The target is a DUF1858 domain-containing protein from Fervidobacteriaceae: MSGNVYINENTSFEKIAEYFPYLIQPLLEKGIKVIVCGDVKWGTIGEEIEKMGLKKEDILKELNEIAQKNGGPVRSLKLDL

The starting antibody Fv, numbered sequentially along each chain: VH: QVQLQESGPGLVKPSETLSLTCTVSGFSISDYLWHWVRQAPGKGLEWLGVILSKVYRDYNTPFTSRLTISVDTSKNQFSLKLSSVTAADTAVYYCARDYDFAFDHWGQGTLVTVSS VL: EIVLTQSPDFQSVTPKEKVTITCRASQSVSTNLHWYQQKPDQSPKLLIKHASELASGIPSRFSGSGSGTDFTLTINSLEAEDAATYYCQQHYGGSYTFGQGTKLEIK

Predicted complex (target, then binder):
Amino acid sequence: MSGNVYINENTSFEKIAEYFPYLIQPLLEKGIKVIVCGDVKWGTIGEEIEKMGLKKEDILKELNEIAQKNGGPVRSLKLDL
Amino acid sequence: QVQLQESGPGLVKPSETLSLTCTVSGFSISDYLWHWVRQAPGKGLEWLGVILSKVYRDYNTPFTSRLTISVDTSKNQFSLKLSSVTAADTAVYYCARDYDFAFDHWGQGTLVTVSS
Amino acid sequence: EIVLTQSPDFQSVTPKEKVTITCRASQSVSTNLHWYQQKPDQSPKLLIKHASELASGIPSRFSGSGSGTDFTLTINSLEAEDAATYYCQQHYGGSYTFGQGTKLEIK
Repeated sequence: MSGNVYINENTSFEKIAEYFPYLIQPLLEKGIKVIVCGDVKWGTIGEEIEKMGLKKEDILKELNEIAQKNGGPVRSLKLDL
Repeated sequence: QVQLQESGPGLVKPSETLSLTCTVSGFSISDYLWHWVRQAPGKGLEWLGVILSKVYRDYNTPFTSRLTISVDTSKNQFSLKLSSVTAADTAVYYCARDYDFAFDHWGQGTLVTVSS
Repeated sequence: EIVLTQSPDFQSVTPKEKVTITCRASQSVSTNLHWYQQKPDQSPKLLIKHASELASGIPSRFSGSGSGTDFTLTINSLEAEDAATYYCQQHYGGSYTFGQGTKLEIK
């Protein structure tokens, strides 16, 4: 039931764009732009979820489910340790 | 209304660079992943590569040394350059949008013939 | 590299009959397998996404099933306009590949 946890509240938008680019479109549907004017947005997913008044736990769970279904990161995430 | 349109020369000489542009209307190019796919005459579909703005791109392994995909955000366009072409690169080239992890919009395709 | 192998390569079919096309992946792609229809001289058209979700505007006679390595596209009552080439496509971990195609023609 539980899969890998790829995204937490401290995950930066830069990491999302580089390692989980398939999350850009689901996030856009939630009103969260990762890329603004061609550049990656500063900050973390957790800060943006909180700023928008959304439930952090629910959103992160959904993002991790999508990531797990899509085979996780598109590149190695060695530096996350 | 979403439209993707490929443009570029239809004839390229061997050893030269094939160059195509996809013009996107109806969506901001920064909001989605965008792909190039080709199809040699009478053959199947072959994925070439993907781009997301200036921050992410990836190419099918056989093309990593010859293929460059780029984006021009101000023109809402993305482009393909394939260097050192041969007759094997003759194909219809499609651009496509990645939506919900599948290719839901395709350009009409443009035939590029590699011939001396 | 994930290889998708379709079966059959070619099938001559009778209108109103049920048609089944298979796609087998060389390793698991979970449910990240999509189906496209391509008619002569046309761009591919998305039919099924994520193994079983019907794409917008696609007739309900089309359906898909499977997960992991074995996937099926079904046309439950073939119509003449369904004569086309069908491709499966996967996306998993940044890898994108197409099957070799299955051509359906009407008897």

All structures and changes in binding here are computational predictions, not laboratory measurements.

## Variant 1

The heavy chain takes Y99G + A102P. Tyr99 lies against target Gln25 and hydrogen-bonds to Glu29, while Ala102 makes no steady contact. The variant ranks far below the starting design, which remains the baseline. No reliable complex emerges. Glycine deletes the ring and hydroxyl, and proline may also distort the loop.

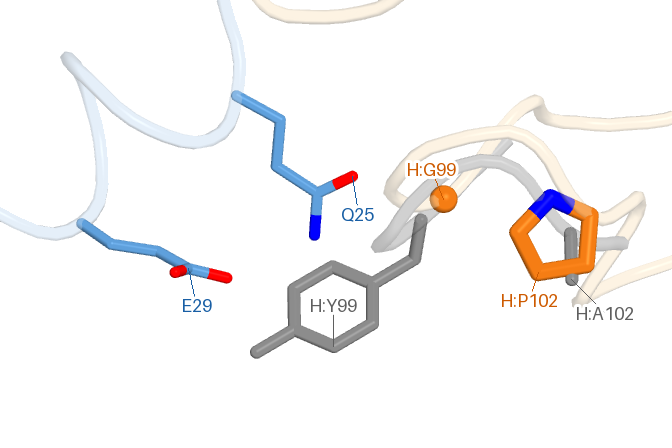
Heavy-chain Y99G + A102P near target Gln25 and Glu29, with old side chains gray, new ones orange and target residues blue. In every panel, a dashed line is a polar contact in that particular model; only those that persist from model to model count as bonds in the text.

## Variant 2

Next comes heavy-chain S30T + light-chain G93F. Ser30 grazes target Ile35 and Gly38, and Gly93 forms a backbone-to-backbone hydrogen bond with target Asn70. The result is a large predicted loss, with no dependable binding geometry. A bulky ring may prevent the close backbone approach that glycine allows.

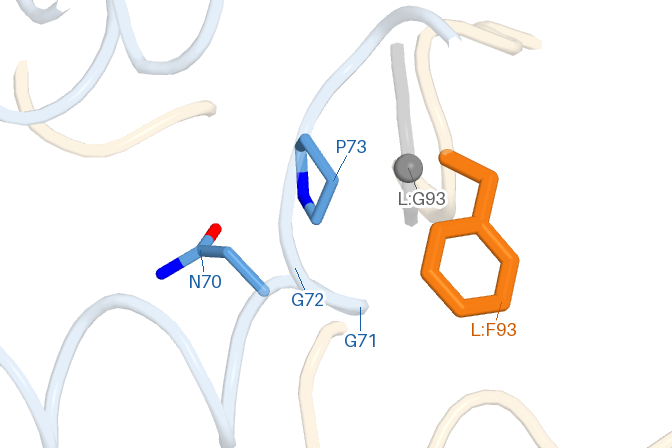
Light-chain G93F, overlaid on the baseline pose, beside target Asn70 through Pro73.

## Variant 3

Heavy-chain Y99D + light-chain Y92N replaces two tyrosines, the first touching target Gln25 and Glu29, the second Asn70 and Gly71. This variant is predicted to bind far worse, and its placement is uncertain. Two packing surfaces disappear, and aspartate may repel Glu29.

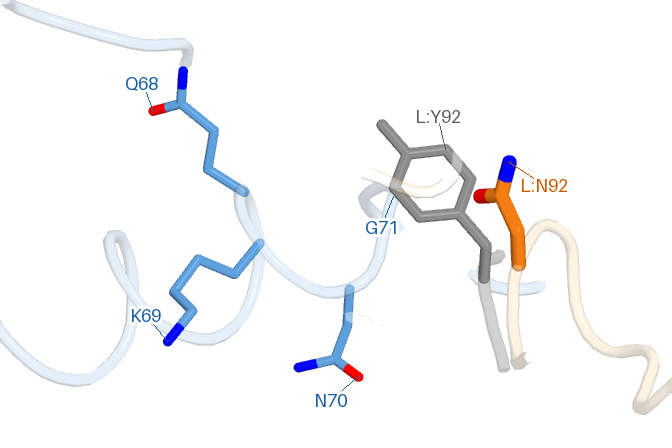
Light-chain Y92N, overlaid on the baseline pose, beside target Gln68 through Gly71.

## Variant 4

The mutations are heavy-chain L33D + light-chain N32D. Leu33 rests on target Pro21, and Asn32 hydrogen-bonds to the backbone of target Lys69. The variant ranks lower, without a clear pose. Aspartate probably suits neither site, being a poor partner for proline's nonpolar ring and unable to donate a hydrogen bond.

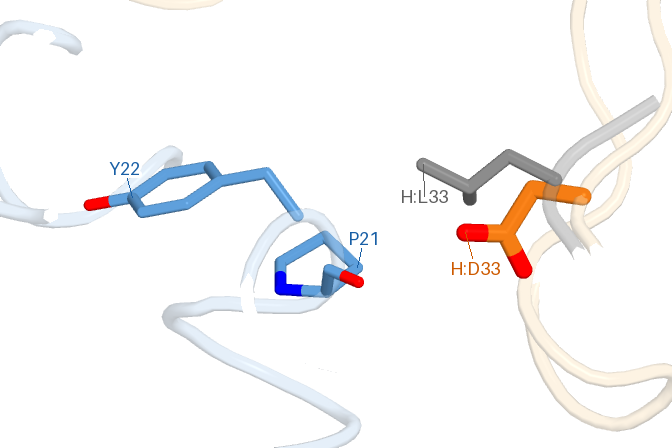
Heavy-chain L33D, overlaid on the baseline pose, near target Pro21 and Tyr22.

## Variant 5

Heavy-chain Y56W + Y99N alters the ring lying against target Pro21, Val74 and Arg75, along with the partner of Gln25 and Glu29. A much weaker binder is expected. The new contacts are unresolved, but tryptophan may be too bulky and asparagine too short.

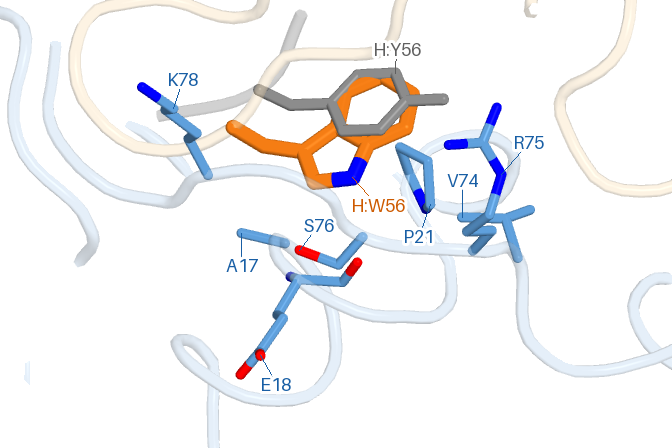
Heavy-chain Y56W among target residues including Pro21, Val74 and Arg75.

## Variant 6

In heavy-chain A102S + light-chain S30N, the original alanine has no steady contact and the original serine only brushes target Lys69. The variant ranks higher and becomes the baseline.

Light-chain Asn30 hydrogen-bonds to the Lys69 backbone, plausibly because it reaches farther than serine. Heavy-chain Ser102 has no lasting contact, but nearby Asp100 gains a backbone hydrogen bond to target Gln25, so loop shape may also contribute.

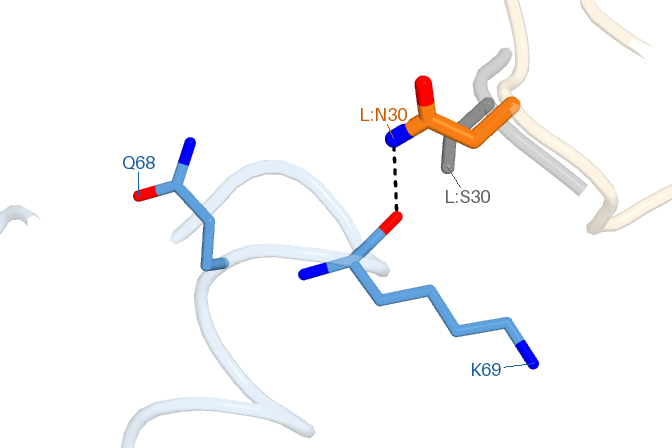
Light-chain S30N beside target Gln68 and Lys69.

## Variant 7

Heavy-chain F101Y + light-chain Y92R changes two rings around target Asn70. Phe101 also touches target Tyr22 and Ile66, and Tyr92 touches Gly71. Predicted binding is far worse, and no pose is trustworthy. The added hydroxyl may fit a partly nonpolar site badly, while arginine may poorly replace a flat ring.

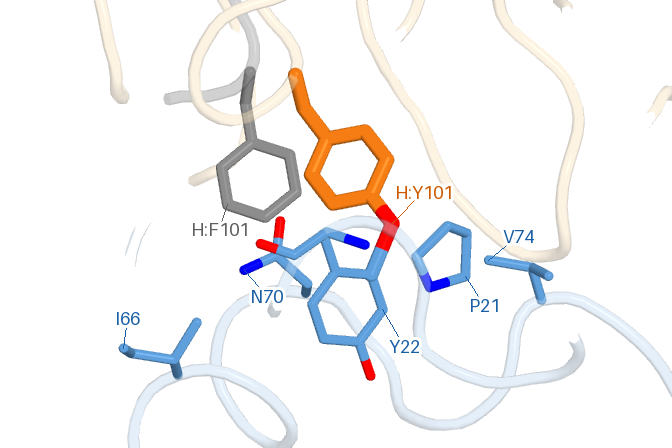
Heavy-chain F101Y near target Tyr22, Ile66 and Asn70.

## Variant 8

The heavy chain receives D31I + Y99W. Asp31 contacts target Leu28, while Tyr99 lies against Gln25 and Glu29. A large predicted loss follows, with the complex poorly defined. Tryptophan is aromatic but lacks the hydroxyl that bonds to Glu29, which may matter, although isoleucine could also be responsible.

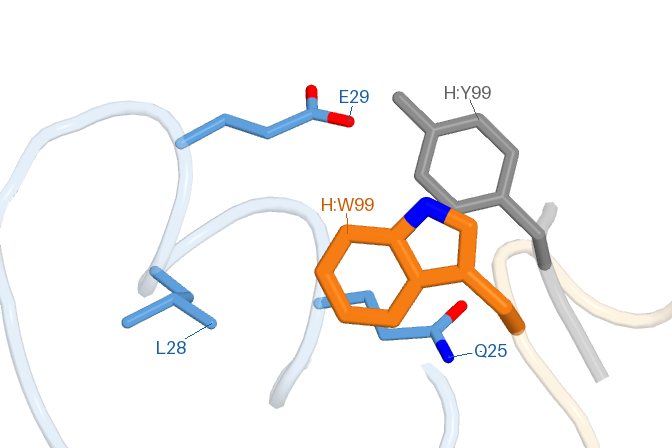
Heavy-chain Y99W beside target Gln25, Leu28 and Glu29.

## Variant 9

Here the pair is heavy-chain D31G + light-chain N32Y. Asp31 touches target Leu28, and Asn32 hydrogen-bonds to target Asn70 and the Lys69 backbone. The variant ranks far lower and cannot be placed reliably. Tyrosine may crowd a tight polar site, while glycine leaves no side chain for Leu28.

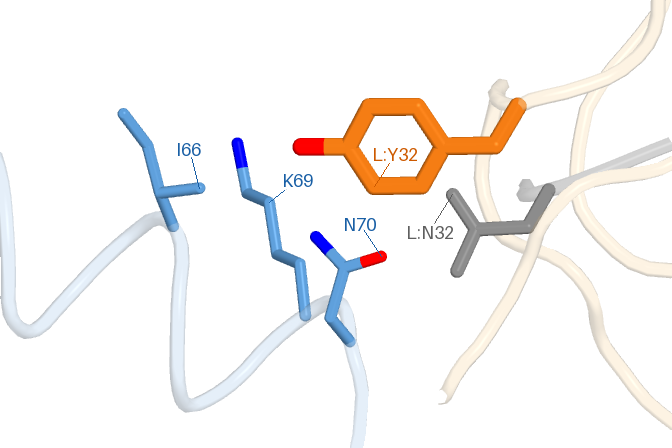
Light-chain N32Y near target Ile66, Lys69 and Asn70.

## Variant 10

Heavy-chain D31N + light-chain H91N replaces the aspartate on target Leu28 and a histidine that now only skims target Tyr22 and Asn70. This is a predicted gain, and both mutations carry forward.

Heavy-chain Asn31 nestles against target Ile24, Leu28 and Ile35 and hydrogen-bonds to the Val34 and Ile35 backbones, while its neighbor Tyr32 also reaches Leu28. A neutral hydrogen-bond donor probably suits this nonpolar patch with exposed backbone better than a charge does. In the light chain, Asn91 grazes target Asn70, His50 gains a hydrogen bond to target Lys69, and Asn32 loses its bond there. The two mutations' effects cannot be separated.

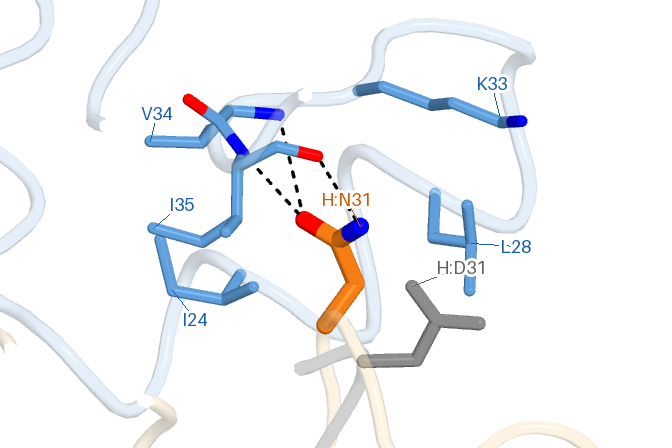
Heavy-chain D31N with target Ile24, Leu28, Val34 and Ile35.

## Variant 11

Heavy-chain Y99E + F101Y changes the tyrosine on target Gln25 and Glu29 and the phenylalanine on Tyr22, Ile66 and Asn70. The variant is expected to be a much weaker binder. Glu99 keeps the Gln25 contact but sits close to Glu29, and Tyr101 loses Ile66. Charge repulsion and poorer packing are both plausible causes.

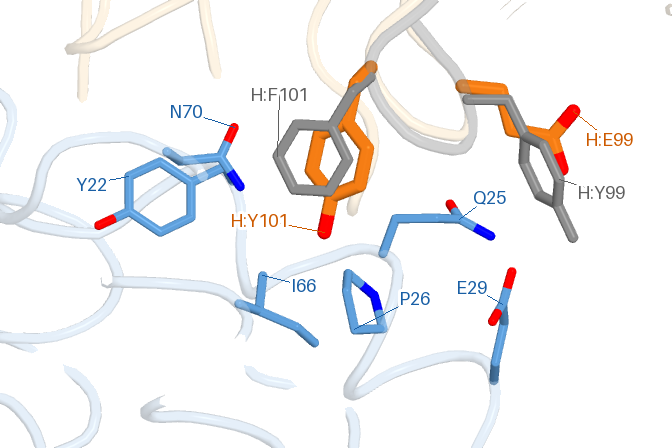
Heavy-chain Y99E + F101Y with target Tyr22, Gln25, Glu29, Ile66 and Asn70.

## Variant 12

With heavy-chain N31Y + light-chain Y92E, the design exchanges the amide bonded to target Val34 and Ile35 and the ring on Asn70 and Gly71. It ranks far lower, with no convincing pose. Tyrosine probably cannot reproduce the amide's bonds, and glutamate offers little flat packing surface.

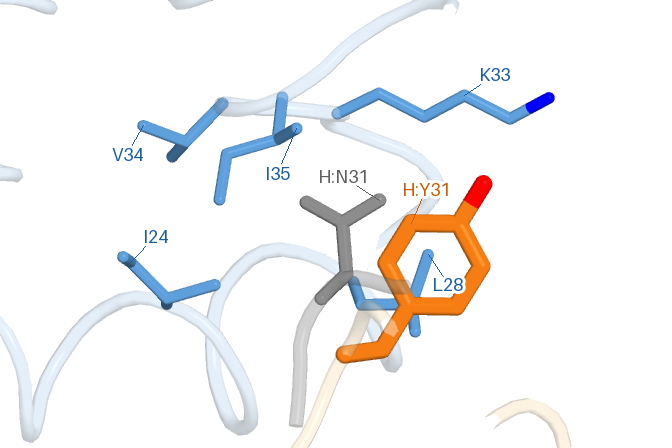
Heavy-chain N31Y near target Ile24, Leu28, Val34 and Ile35.

## Variant 13

Heavy-chain N31V + D100T alters the same asparagine, plus the aspartate that has a backbone hydrogen bond with target Gln25. The variant is predicted to bind worse. Val31 touches only target Leu28, and Thr100 has no steady contact. Nonpolar character alone seems insufficient at position 31, though the lost Gln25 bond may also count.

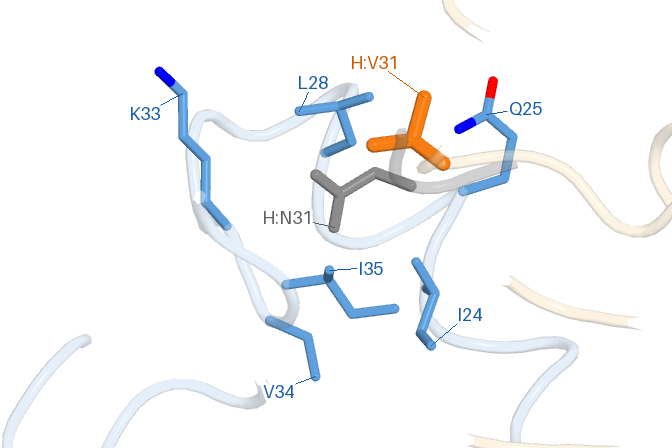
Heavy-chain N31V near target Ile24, Leu28, Val34 and Ile35.

## Variant 14

The light chain takes N30H + N32H. In the current baseline, Asn30 only brushes target Lys69, and Asn32 hydrogen-bonds to target Asn70. The predicted loss is large. His30 has no steady contact, His32 touches Lys69 and bonds to its backbone, and light-chain His50 loses its Lys69 bond. Giving up the Asn70 bond may be part of the cost.

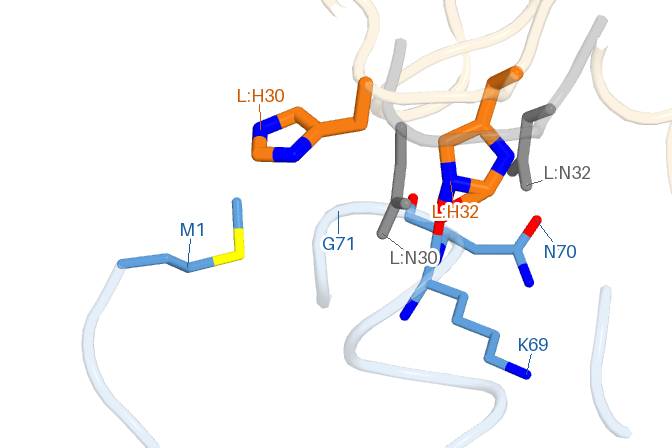
Light-chain N30H + N32H beside target Lys69, Asn70 and Gly71.

## Variant 15

Heavy-chain Y56L + light-chain T31Q replaces the ring on target Pro21, Val74 and Arg75 and a threonine grazing Lys69. The variant ranks far lower. Leu56 shifts to target Glu18 and Leu77, Gln31 finds no steady partner, and heavy-chain Leu52, Ser53 and Asp100 each lose a contact. The ring may therefore help seat the wider interface.

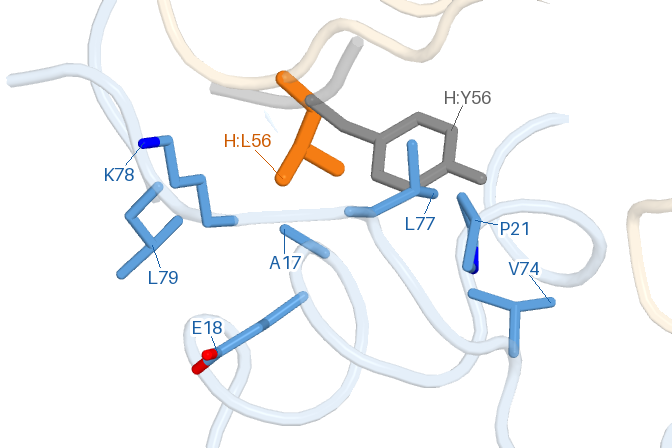
Heavy-chain Y56L with target Glu18, Pro21, Val74 and Leu77.

## Variant 16

Light-chain N32V + Y92T changes the amide bonded to target Asn70 and the ring covering Asn70 and Gly71. Much weaker binding is predicted. Val32 touches Asn70 without a hydrogen bond, and Thr92 scarcely reaches either residue. Both changes probably loosen the hold on this segment.

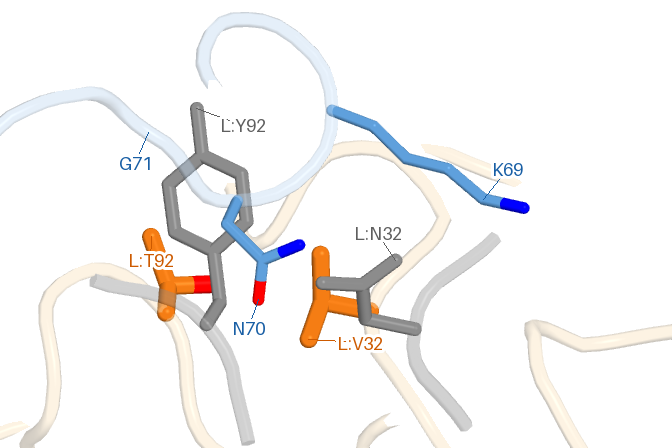
Light-chain N32V + Y92T beside target Lys69, Asn70 and Gly71.

## Variant 17

The pair is heavy-chain D98E + light-chain N32S. Asp98 has no steady contact, and Asn32 hydrogen-bonds to target Asn70. Predicted to bind better, this variant becomes the baseline.

Ser32 keeps the Asn70 bond with a smaller side chain, although light-chain His50 loses its bond to target Lys69. Heavy-chain Glu98 brushes target Tyr22, which heavy-chain Leu33 now contacts too. A closer fit is possible, but these modest changes do not clearly explain the gain.

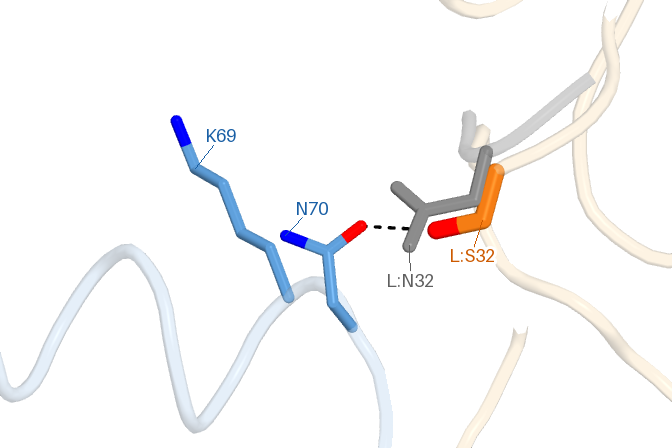
Light-chain N32S beside target Lys69 and Asn70.

## Variant 18

Heavy-chain N31D + Y99G replaces the asparagine on target Ile24, Leu28 and Ile35 and the tyrosine on Gln25 and Glu29. The variant ranks lower. Asp31 keeps only Leu28 and loses the Ile35 backbone bond, while Gly99 hardly reaches Gln25. Either reduction in contact could account for the result.

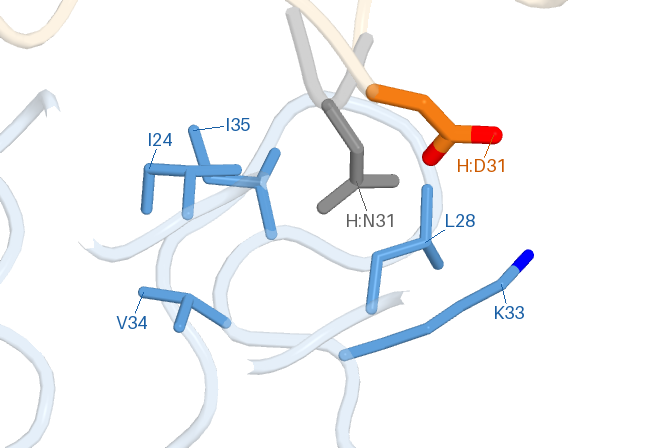
Heavy-chain N31D near target Ile24, Leu28 and Ile35.

## What the target favors

Variant 17 is the best design and ranks far above the start. It carries heavy-chain D31N + D98E + A102S and light-chain S30N + N32S + H91N.

Its sequence: VH: QVQLQESGPGLVKPSETLSLTCTVSGFSISNYLWHWVRQAPGKGLEWLGVILSKVYRDYNTPFTSRLTISVDTSKNQFSLKLSSVTAADTAVYYCAREYDFSFDHWGQGTLVTVSS VL: EIVLTQSPDFQSVTPKEKVTITCRASQSVNTSLHWYQQKPDQSPKLLIKHASELASGIPSRFSGSGSGTDFTLTINSLEAEDAATYYCQQNYGGSYTFGQGTKLEIK

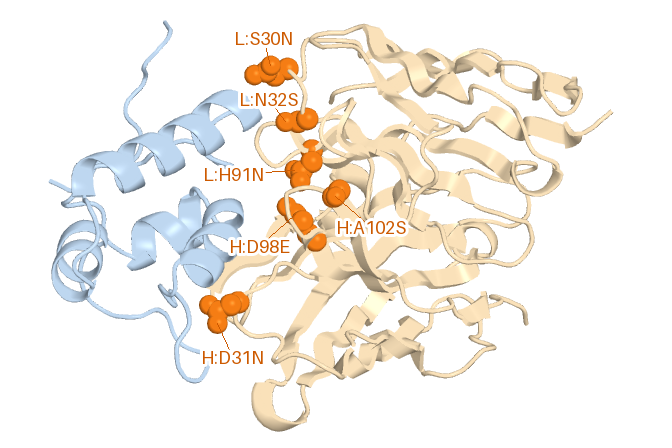
The final complex, with the target pale blue, the binder pale orange and side chains that differ from the start as orange spheres.

Because mutations come in pairs, preferences at single positions are inferences. In the heavy chain, the predictions favor asparagine at 31, where a neutral amide meets target Ile24, Leu28 and the Ile35 backbone. They also favor three aromatic residues: Tyr56 against target Pro21, Val74 and Arg75, Tyr99 against Gln25 and Glu29, and Phe101 against Tyr22, Ile66 and Asn70. Nonpolar heavy-chain Leu33 covers target Pro21 and Tyr22.

In the light chain, the favored residues gather around target Lys69 to Gly71. Asn30 reaches the backbone, a small neutral hydrogen-bonding residue such as Ser32 engages Asn70, Tyr92 supplies a flat surface, and Gly93 lets the backbones meet.

The predictions argue against acidic residues at heavy-chain 31, 33 and 99, bulk at light-chain 32 and 93, and replacing any of those four aromatic residues. Even the swaps to another ring appear only in variants predicted to bind worse.